# Antibody design against ribosomal protein uS8

The surface covered in this study was a stretch of β-strands and adjoining loops on small ribosomal subunit protein uS8 from Buchnera aphidicola subsp. Cinara cedri. Lysines and asparagines lay there among aliphatic and aromatic side chains. Every structure and ranking here came from prediction, not from measurement.

Target: MSMQDPIADMITCIRNGQFSNKIFVIVPFSRLKENIVKVLKFEGYIINYKIKKNNNKVLKIFLKYFNGKSVIENIKRISRPSLRRYCNKRNLPIVMNNLGIAIISTSRGVMTDRIAREKGLGGEIICYVD

Starting antibody Fv: VH: QVQLVQSGAELKKPGSSVKVSCKASGYTFTDDEMNWVKQAPGQGLEWIGRIIPLYGNTHYNQDFKDKATLTVDKSTNTAYMELSSLRSEDTAVYYCARLTMTDIMDWGQGTLVTVSS VL: DIQMTQSPSTLSASVGDRVTITCKASENVYDSLSWYQQKPGKAPKLLIYGADKLDTGVPSRFSGSGSGTDFTLTISSLQPDDFATYYCGQDWDQDITFGQGTKVEVK

Computed backbone of the complex, before any changes:
């Protein structure tokens, strides 16, 4: 039985949309996905997002480009349902010599490695973005 | 309170150009997109294009891509629309309109551009 | 482009009437549908966003419904201030498009 990974699906959708120079991509809504894209927006990796509905909720994610290139250079799923990846506050990852971010799911919400470090929190490593 | 204050009415000759300004206040200018809309006399609303002020990215209605040029000045929180090679059918009221991520749209008061010989 | 078709184009009504204006999109726009009111010489004013949400300060006699392709603006009891032209607009696609407008005028 294959294991579903809706977060990996969203990440793939973002990557493919950027490759095709799309203005936006659409993914099925979940609170975890919304919390991830909030971090992406705050860190300047996407322009914005919107929550829309027609029977079911979707998340509309507006992709960001600079000088014809996507602002997100790489986005990698780290923790997967088949193999979860965790860190503690002392072991928070550093992505691309602090030029990128790690998105961490902590007991106090989804945040960057930098914010998790400030708050003294560890958690599940969702993805790396650079 | 959001305000979009546009420049005053313009009377132009065919073949010339005009630059309409839209000064924004009451929100963070770089958070939301700025749209421009044409309303010819007695007609409905026609979307011209939008600009994302943070980076200056634009997208135009195909009918206006050779007519309109959208720019912003982030230091003054002002959006601009320049119309080139003016013709009589460009006579219209032009609106700037802010569109938020929650789909709220705030409109400027409009700028009448009249093109006559 | 997503085409927006309003009906009717013109509607004659009296104060107190229930007024219904429809807007049909050529493709699914989810709930990315707004309604605007415009009086002569004035800018359009947002009434309804997200298909069914009232903007701040809009009287509760206005309501919106629908999703996908079929949308309705209802004025439950028309007031003198409500004689105006109404537009629907979608912002789901790359291009924003508007309906052709519905003029609500005194009977």
């Amino acid at each position: 039985m294959s294991m579903q990974d809706p977060i990996a699906d969203m990440i793939t959708c973002i990557r493919n949309g950027q490759f095709s120079n799309k203005i936006f991509v659409i993914v099925p809504f979940s609170r975890l996905k919304e919390n991830i894209v909030k971090v992406l927006k705050f860190e300047g990796y996407i322009i914005n997002y919107k929550i829309k509905k027609n029977n079911n909720k979707v998340l509309k994610i507006f992709l960001k480009y600079f000088n014809g290139k996507s602002v997100i250079e790489n986005i990698k799923r780290i923790s997967r349902p088949s193999l979860r990846r965790y860190c503690n506050k002392r072991n928070l990852p550093i992505v691309m010599n602090n030029l990128g971010i790690a998105i961490i799911s902590t007991s106090r919400g989804v945040m960057t490695d930098r914010i998790a470090r400030e708050k003294g929190l560890g958690g599940e490593i969702i993805c790396y973005v650079d | 309170q959001v305000q979009l204050v546009q420049s005053g009415a313009e009377l132009k000759k065919p073949g010339s150009s005009v630059k309409v300004s839209c000064k924004a206040s009451g929100y963070t200018f770089t958070d939301d997109e700025m749209n421009w809309v044409k309303q010819a006399p007695g007609q409905g609303l026609e979307w011209i294009g939008r600009i994302i002020p943070l980076y200056g990215n634009t997208h135009y209605n195909q009918d206006f891509k050779d007519k309109a040029t959208l720019t912003v000045d982030k230091s003054t929180n002002t959006a601009y629309m320049e119309l080139s090679s003016l013709r009589s059918e460009d006579t219209a009221v032009y609106y700037c309109a802010r569109l938020t991520m929650t789909d709220i749209m705030d409109w400027g008061q409009g700028t009448l551009v009249t093109v006559s010989s | 482009d997503i085409q927006m078709t309003q009906s009717p184009s013109t509607l004659s009504a009296s104060v107190g009437d229930r007024v219904t204006i429809t807007c049909k999109a050529s493709e699914n726009v989810y709930d990315s549908l707004s309604w605007y009111q415009q009086k002569p010489g004035k800018a359009p004013k947002l009434l309804i966003y997200g298909a069914d949400k009232l903007d701040t300060g809009v009287p509760s006699r206005f309501s919106g419904s629908g999703s996908g392709t079929d949308f309705t603006l209802t004025i439950s009891s028309l007031q003198p201030d409500d004689f105006a032209t109404y537009y629907c607009g979608q912002d789901w696609d790359q291009d924003i498009t508007f309906g052709q407008g519905t003029k609500v005028e005194v009977k």

The prefixes H: and L: mark the binder's heavy and light chains, target residues have no prefix, and numbering is sequential along each chain. Each mutant was made from, and compared with, the parent, meaning the best design up to that point.

1. The first mutant had asparagine in place of both H:Asp103 and L:Asp93. Neither aspartate had assignable contacts, because the starting design could not be placed reliably on the target. The mutant ranked lower and was dropped. It could not be placed either, so no contacts explained the difference.

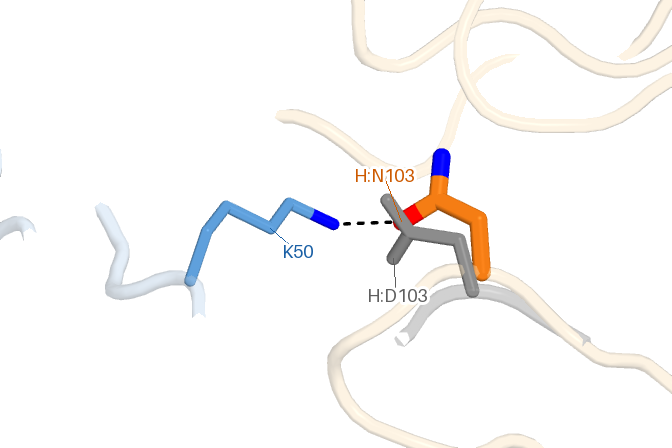
Asparagine (orange) in place of H:Asp103 (gray), with target Lys50 (blue). Only one of the repeated predictions is pictured each time, with dashes for its possible hydrogen bonds; a bond that most other predictions lack is treated as absent in the text.

2. Phenylalanine went in place of H:Tyr55 and leucine in place of H:Asn57, both in CDR-H2 and both without defined contacts. This mutant scored far above the start and became the parent. H:Phe55 lay against Ile47, Lys64 and Tyr65, and H:Leu57 against Ile23 and Tyr65. Shedding a hydroxyl and an amide probably suited this largely nonpolar patch, although neither replacement could be credited alone.

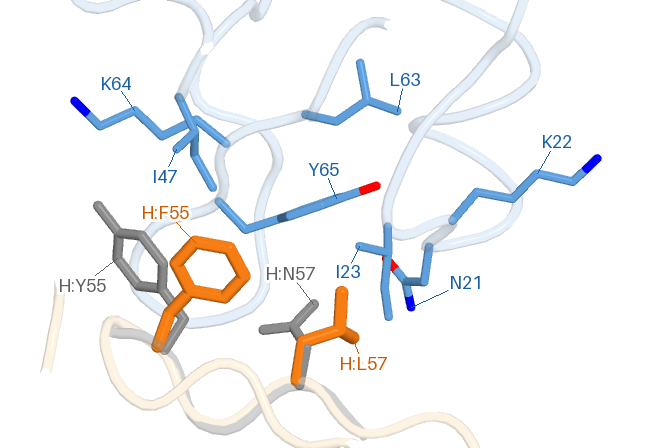
Phenylalanine in place of H:Tyr55 and leucine in place of H:Asn57, with target Ile23, Ile47, Lys64 and Tyr65.

3. Glutamate was put in place of both L:Asp31 and L:Asp91. L:Asp31 had rested against Lys52 and Lys53, with a salt bridge to the former and hydrogen bonds to the latter's backbone, while the backbone of L:Asp91 had hydrogen-bonded to Lys60. The modelled interface deteriorated sharply, and no reliable placement remained. Since charge was conserved, the extra side-chain length was the likely problem.

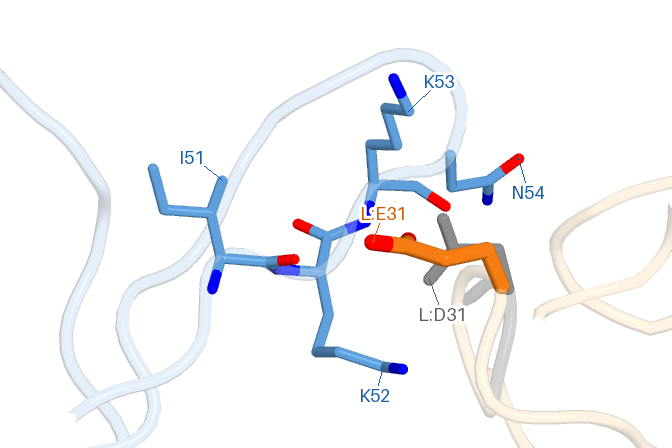
Glutamate in place of L:Asp31, with target Lys52, Lys53 and Asn54.

4. This mutant carried glutamate in place of H:Asp103, which had formed salt bridges with Lys50 and Lys52, and leucine in place of L:Gln94, which had touched Phe24 and hydrogen-bonded to its backbone. By the model, it was far less likely to bind. Its position was uncertain, but a longer acid might have fitted the lysines poorly, and leucine's side chain could not form hydrogen bonds.

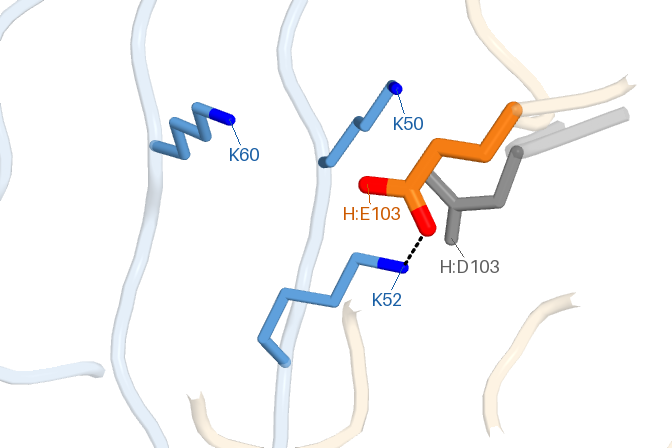
Glutamate in place of H:Asp103, with target Lys50, Lys52 and Lys60.

5. Glutamine stood in place of L:Ser32, a hydrogen-bond partner of Lys52, and leucine in place of L:Asp93, which had only grazed Phe24. The pair scored far below the parent and left the binding geometry unresolved. Glutamine may have crowded Lys52, or losing an acid near this lysine-rich surface may have been costly.

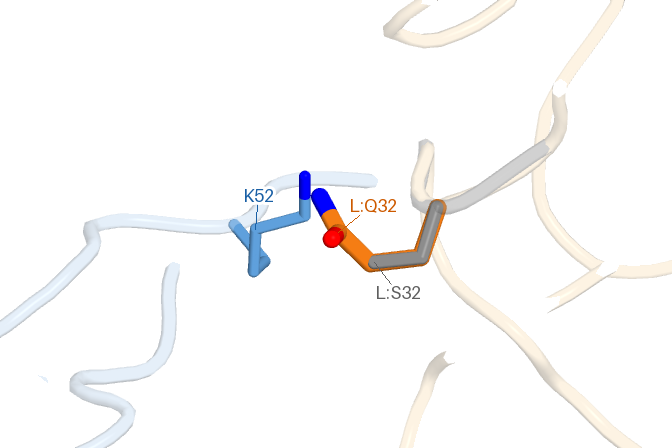
Glutamine in place of L:Ser32, with target Lys52.

6. CDR-L3 received valine in place of L:Trp92 and threonine in place of L:Gln94, the partner of Phe24. The tryptophan had covered Ile26, Lys52 and Val58, with its backbone hydrogen-bonded to Lys60. The mutant ranked far lower, with no dependable contacts. Short, β-branched side chains perhaps could not reach what the originals had touched.

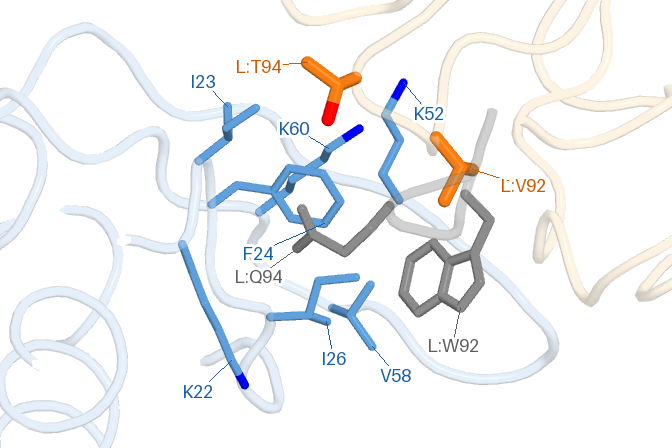
Valine in place of L:Trp92 and threonine in place of L:Gln94, with target Phe24, Ile26, Lys52 and Val58.

7. Tryptophan was tried in place of L:Asp91, whose backbone had bonded to Lys60, along with arginine in place of L:Asp93, at the edge of Phe24. The result was greatly inferior by the score, and the model settled on no clear arrangement. Added bulk and a more positive loop facing lysines were both plausible causes.

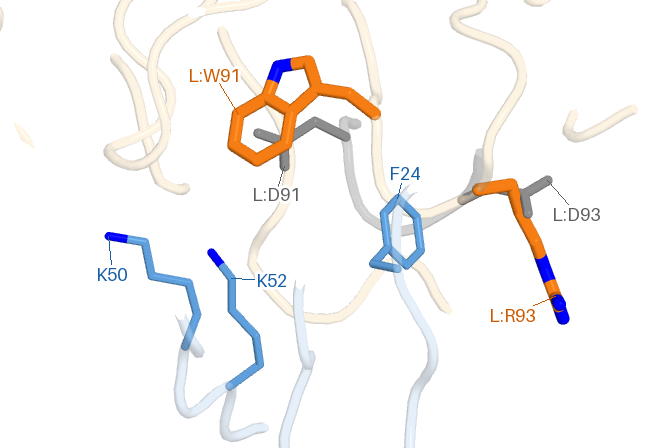
Tryptophan in place of L:Asp91 and arginine in place of L:Asp93, with target Phe24, Lys50 and Lys52.

8. A single replacement put leucine in place of H:Glu33, which had brushed Phe62. The ranking was essentially unchanged, and the parent was kept. Leucine found no consistent partner, suggesting that this CDR-H1 position contributed little.

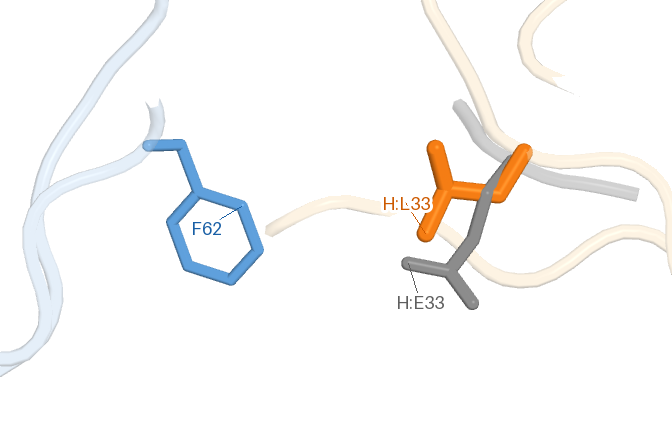
Leucine in place of H:Glu33, with target Phe62.

9. Phenylalanine went in place of H:Thr100, in marginal contact with Lys50, and leucine in place of L:Asn28, which had hydrogen-bonded to Asn54. The modelled interface deteriorated greatly, and the antibody could no longer be located with confidence. Either the lost amide or a bulky ring within CDR-H3 could have been responsible.

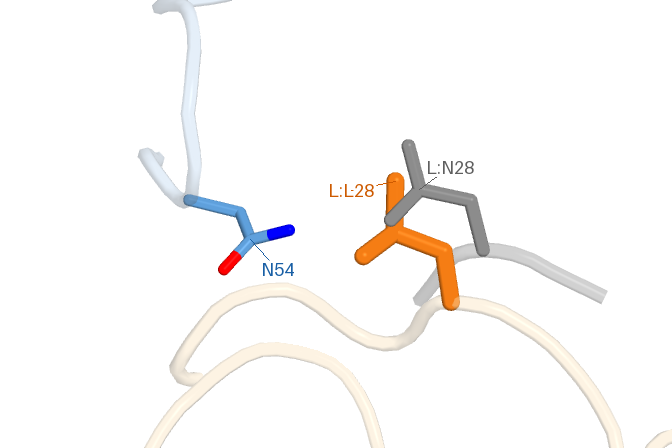
Leucine in place of L:Asn28, with target Asn54.

10. Serine was put in place of H:Phe55, which had touched Ile47, Lys64 and Tyr65, and phenylalanine in place of H:Met101, which had touched Asn48, Lys50 and Phe62. The mutant ranked higher and became the parent. H:Ser55 retained only Tyr65, but H:Phe101 added Ile47 to the methionine's contacts, and H:Leu54 reached Lys64. The new ring may have compensated for the one removed, though the two effects were not separated.

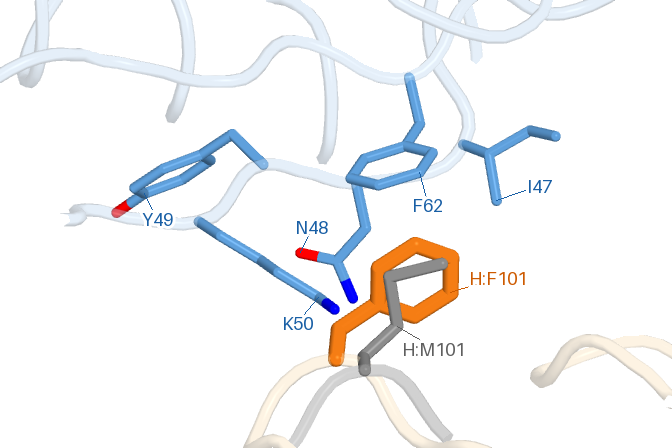
Phenylalanine in place of H:Met101, with target Ile47, Asn48, Lys50 and Phe62.

11. This mutant had phenylalanine in place of H:Thr58, which had skimmed Ile23, and aspartate in place of L:Trp92, which had lain across Ile26, Lys52, Val58 and Lys60. It scored far below the parent and gave no trustworthy complex. A small acid probably suited Ile26 and Val58 poorly despite the nearby lysines, but the added ring could also have interfered.

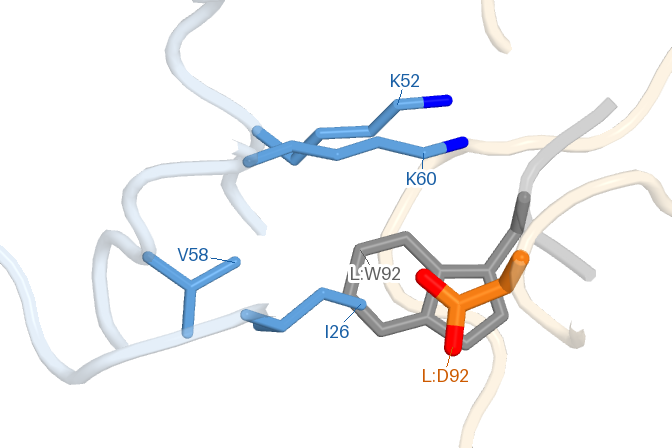
Aspartate in place of L:Trp92, with target Ile26, Lys52, Val58 and Lys60.

12. Glutamate in place of L:Asp31, the partner of Lys52 and Lys53, was now tested alone. The model judged this mutant much less likely to bind. Glutamate kept a hydrogen bond to the Lys53 backbone but lost the salt bridge, the close packing and the backbone-to-backbone bond. L:Ser67 also left Asn54, while the H:Phe101 backbone gained a bond to Lys50. One extra methylene apparently disturbed a tight fit that charge alone could not preserve.

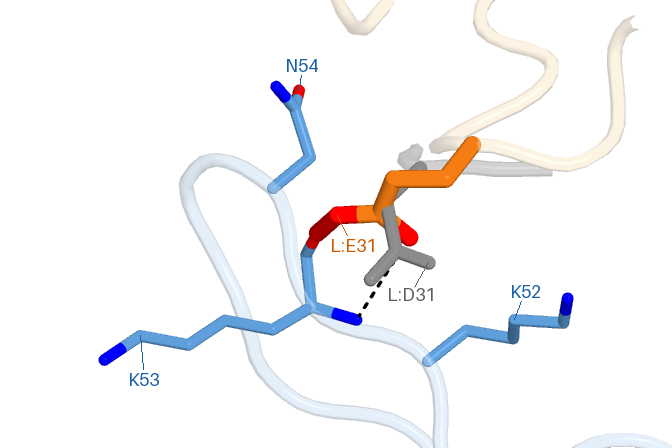
Glutamate in place of L:Asp31, with target Lys52, Lys53 and Asn54.

13. Glutamine stood in place of both H:Asp103 and L:Asp31, which between them had formed the salt bridges to Lys50 and Lys52. The mutant was far inferior by the score, and its contacts could not be assigned. Neutral, longer side chains presumably sacrificed both charge pairing and fit.

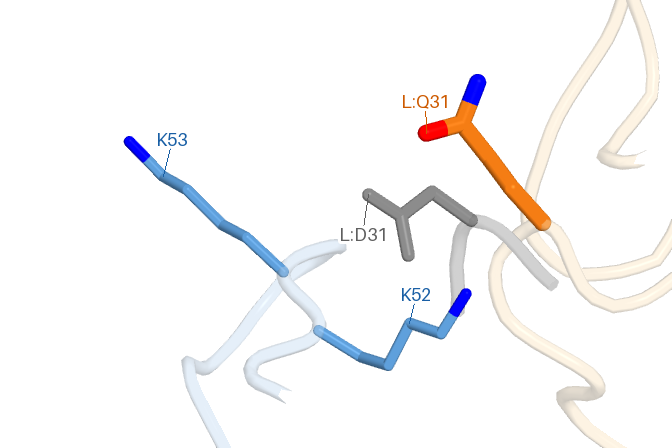
Glutamine in place of L:Asp31, with target Lys52 and Lys53.

14. Leucine went in place of H:Arg50, which had leaned on Ile23, and isoleucine in place of L:Asp31, which had engaged Lys52 and Lys53. This combination ranked much lower, without a reliable placement. Isoleucine's inability to form a salt bridge was a likely cause, given mutant 12, although the leucine might have contributed.

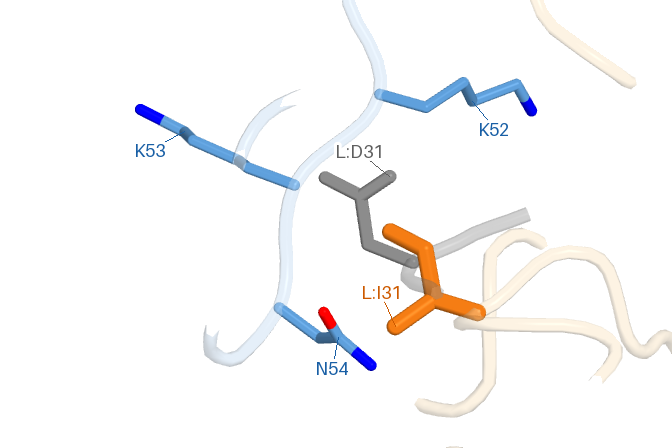
Isoleucine in place of L:Asp31, with target Lys52, Lys53 and Asn54.

15. Proline was put in place of L:Tyr30, which had spanned Lys52, Lys53, Asn54 and Val58. The modelled interface deteriorated severely. Proline touched only Asn54, L:Asp31 lost a hydrogen bond to the Lys53 backbone, and L:Ser67 lost contact with Asn54. Removing the broad ring while constraining the backbone probably unsettled CDR-L1.

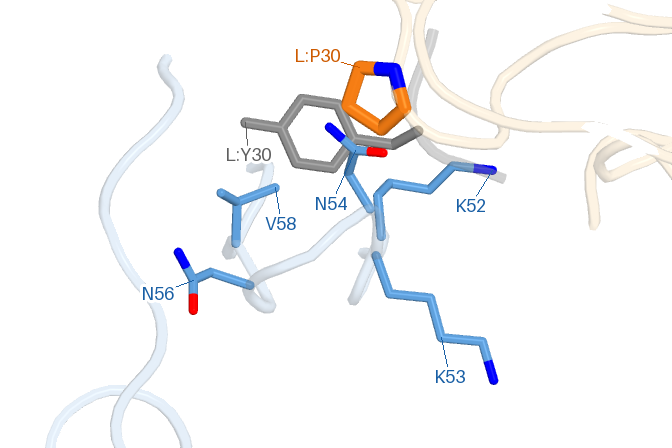
Proline in place of L:Tyr30, with target Lys52, Lys53, Asn54 and Val58.

16. Phenylalanine was tried in place of L:Trp92, which had contacted Ile26, Lys52, Val58 and Lys60. Superior by the score, this mutant became the parent. Phenylalanine kept the same partners and the backbone hydrogen bond to Lys60, so the contacts did not explain the gain. The smaller ring may simply have fitted more easily.

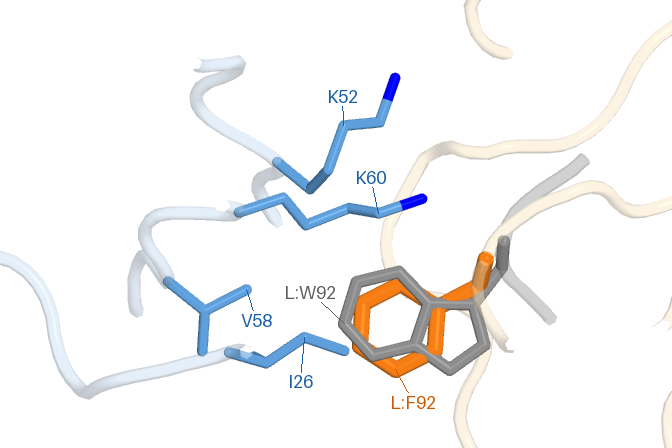
Phenylalanine in place of L:Trp92, with target Ile26, Lys52, Val58 and Lys60.

17. Isoleucine went in place of H:Arg50, the neighbour of Ile23. The mutant scored about level with the parent, which was retained. Isoleucine made no persistent target contact, so the arginine's contact appeared dispensable.

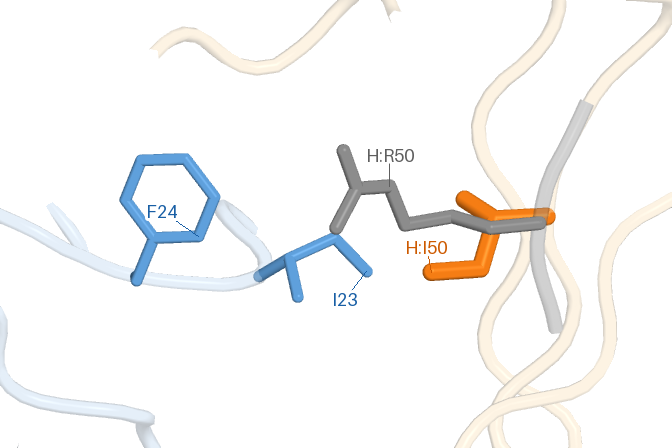
Isoleucine in place of H:Arg50, with target Ile23 and Phe24.

The best design overall was mutant 16, which ranked far higher than the start and had a confidently predicted interface. It carried serine in place of H:Tyr55, leucine in place of H:Asn57, and phenylalanine in place of both H:Met101 and L:Trp92.

Final design: VH: QVQLVQSGAELKKPGSSVKVSCKASGYTFTDDEMNWVKQAPGQGLEWIGRIIPLSGLTHYNQDFKDKATLTVDKSTNTAYMELSSLRSEDTAVYYCARLTFTDIMDWGQGTLVTVSS VL: DIQMTQSPSTLSASVGDRVTITCKASENVYDSLSWYQQKPGKAPKLLIYGADKLDTGVPSRFSGSGSGTDFTLTISSLQPDDFATYYCGQDFDQDITFGQGTKVEVK

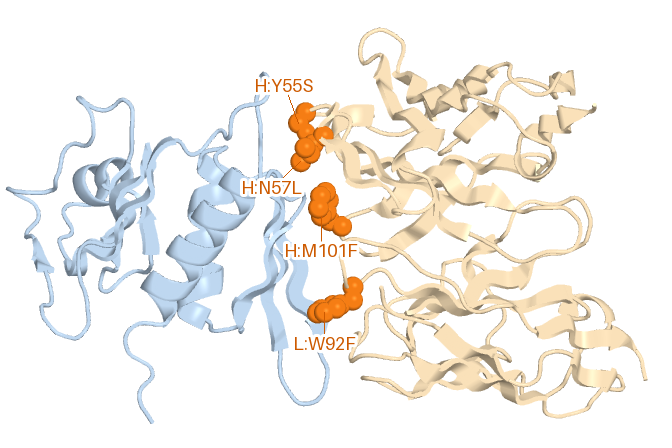
The final complex, with the target pale blue, the binder pale orange and side chains differing from the start as orange spheres.

The predictions favored short acids precisely set against the target's lysines. The clearest case was L:Asp31 at Lys52 and Lys53, where even glutamate was poorly tolerated. H:Asp103 paired with Lys50 and Lys52, and L:Asn28, L:Ser32 and L:Gln94 supplied hydrogen bonds, although none of these was replaced alone.

They also favored aromatic rings across the strands: L:Tyr30 beside Lys52 and Val58, phenylalanine rather than tryptophan at L:92 over Ile26 and Val58, and H:Phe101 at Ile47 and Phe62. Nonpolar H:Leu57 covered Ile23 and Tyr65, though it and H:Phe101 each arrived with a second replacement. Serine sufficed at H:55 alongside H:Phe101, and H:33 and H:50 each accepted an aliphatic residue without gain.

The changes to avoid, by the model, were lengthening L:Asp31 and putting proline at L:30. Less certainly, the paired replacements argued against removing acids or adding positive charge near the lysines, and against small, nonaromatic side chains at L:92.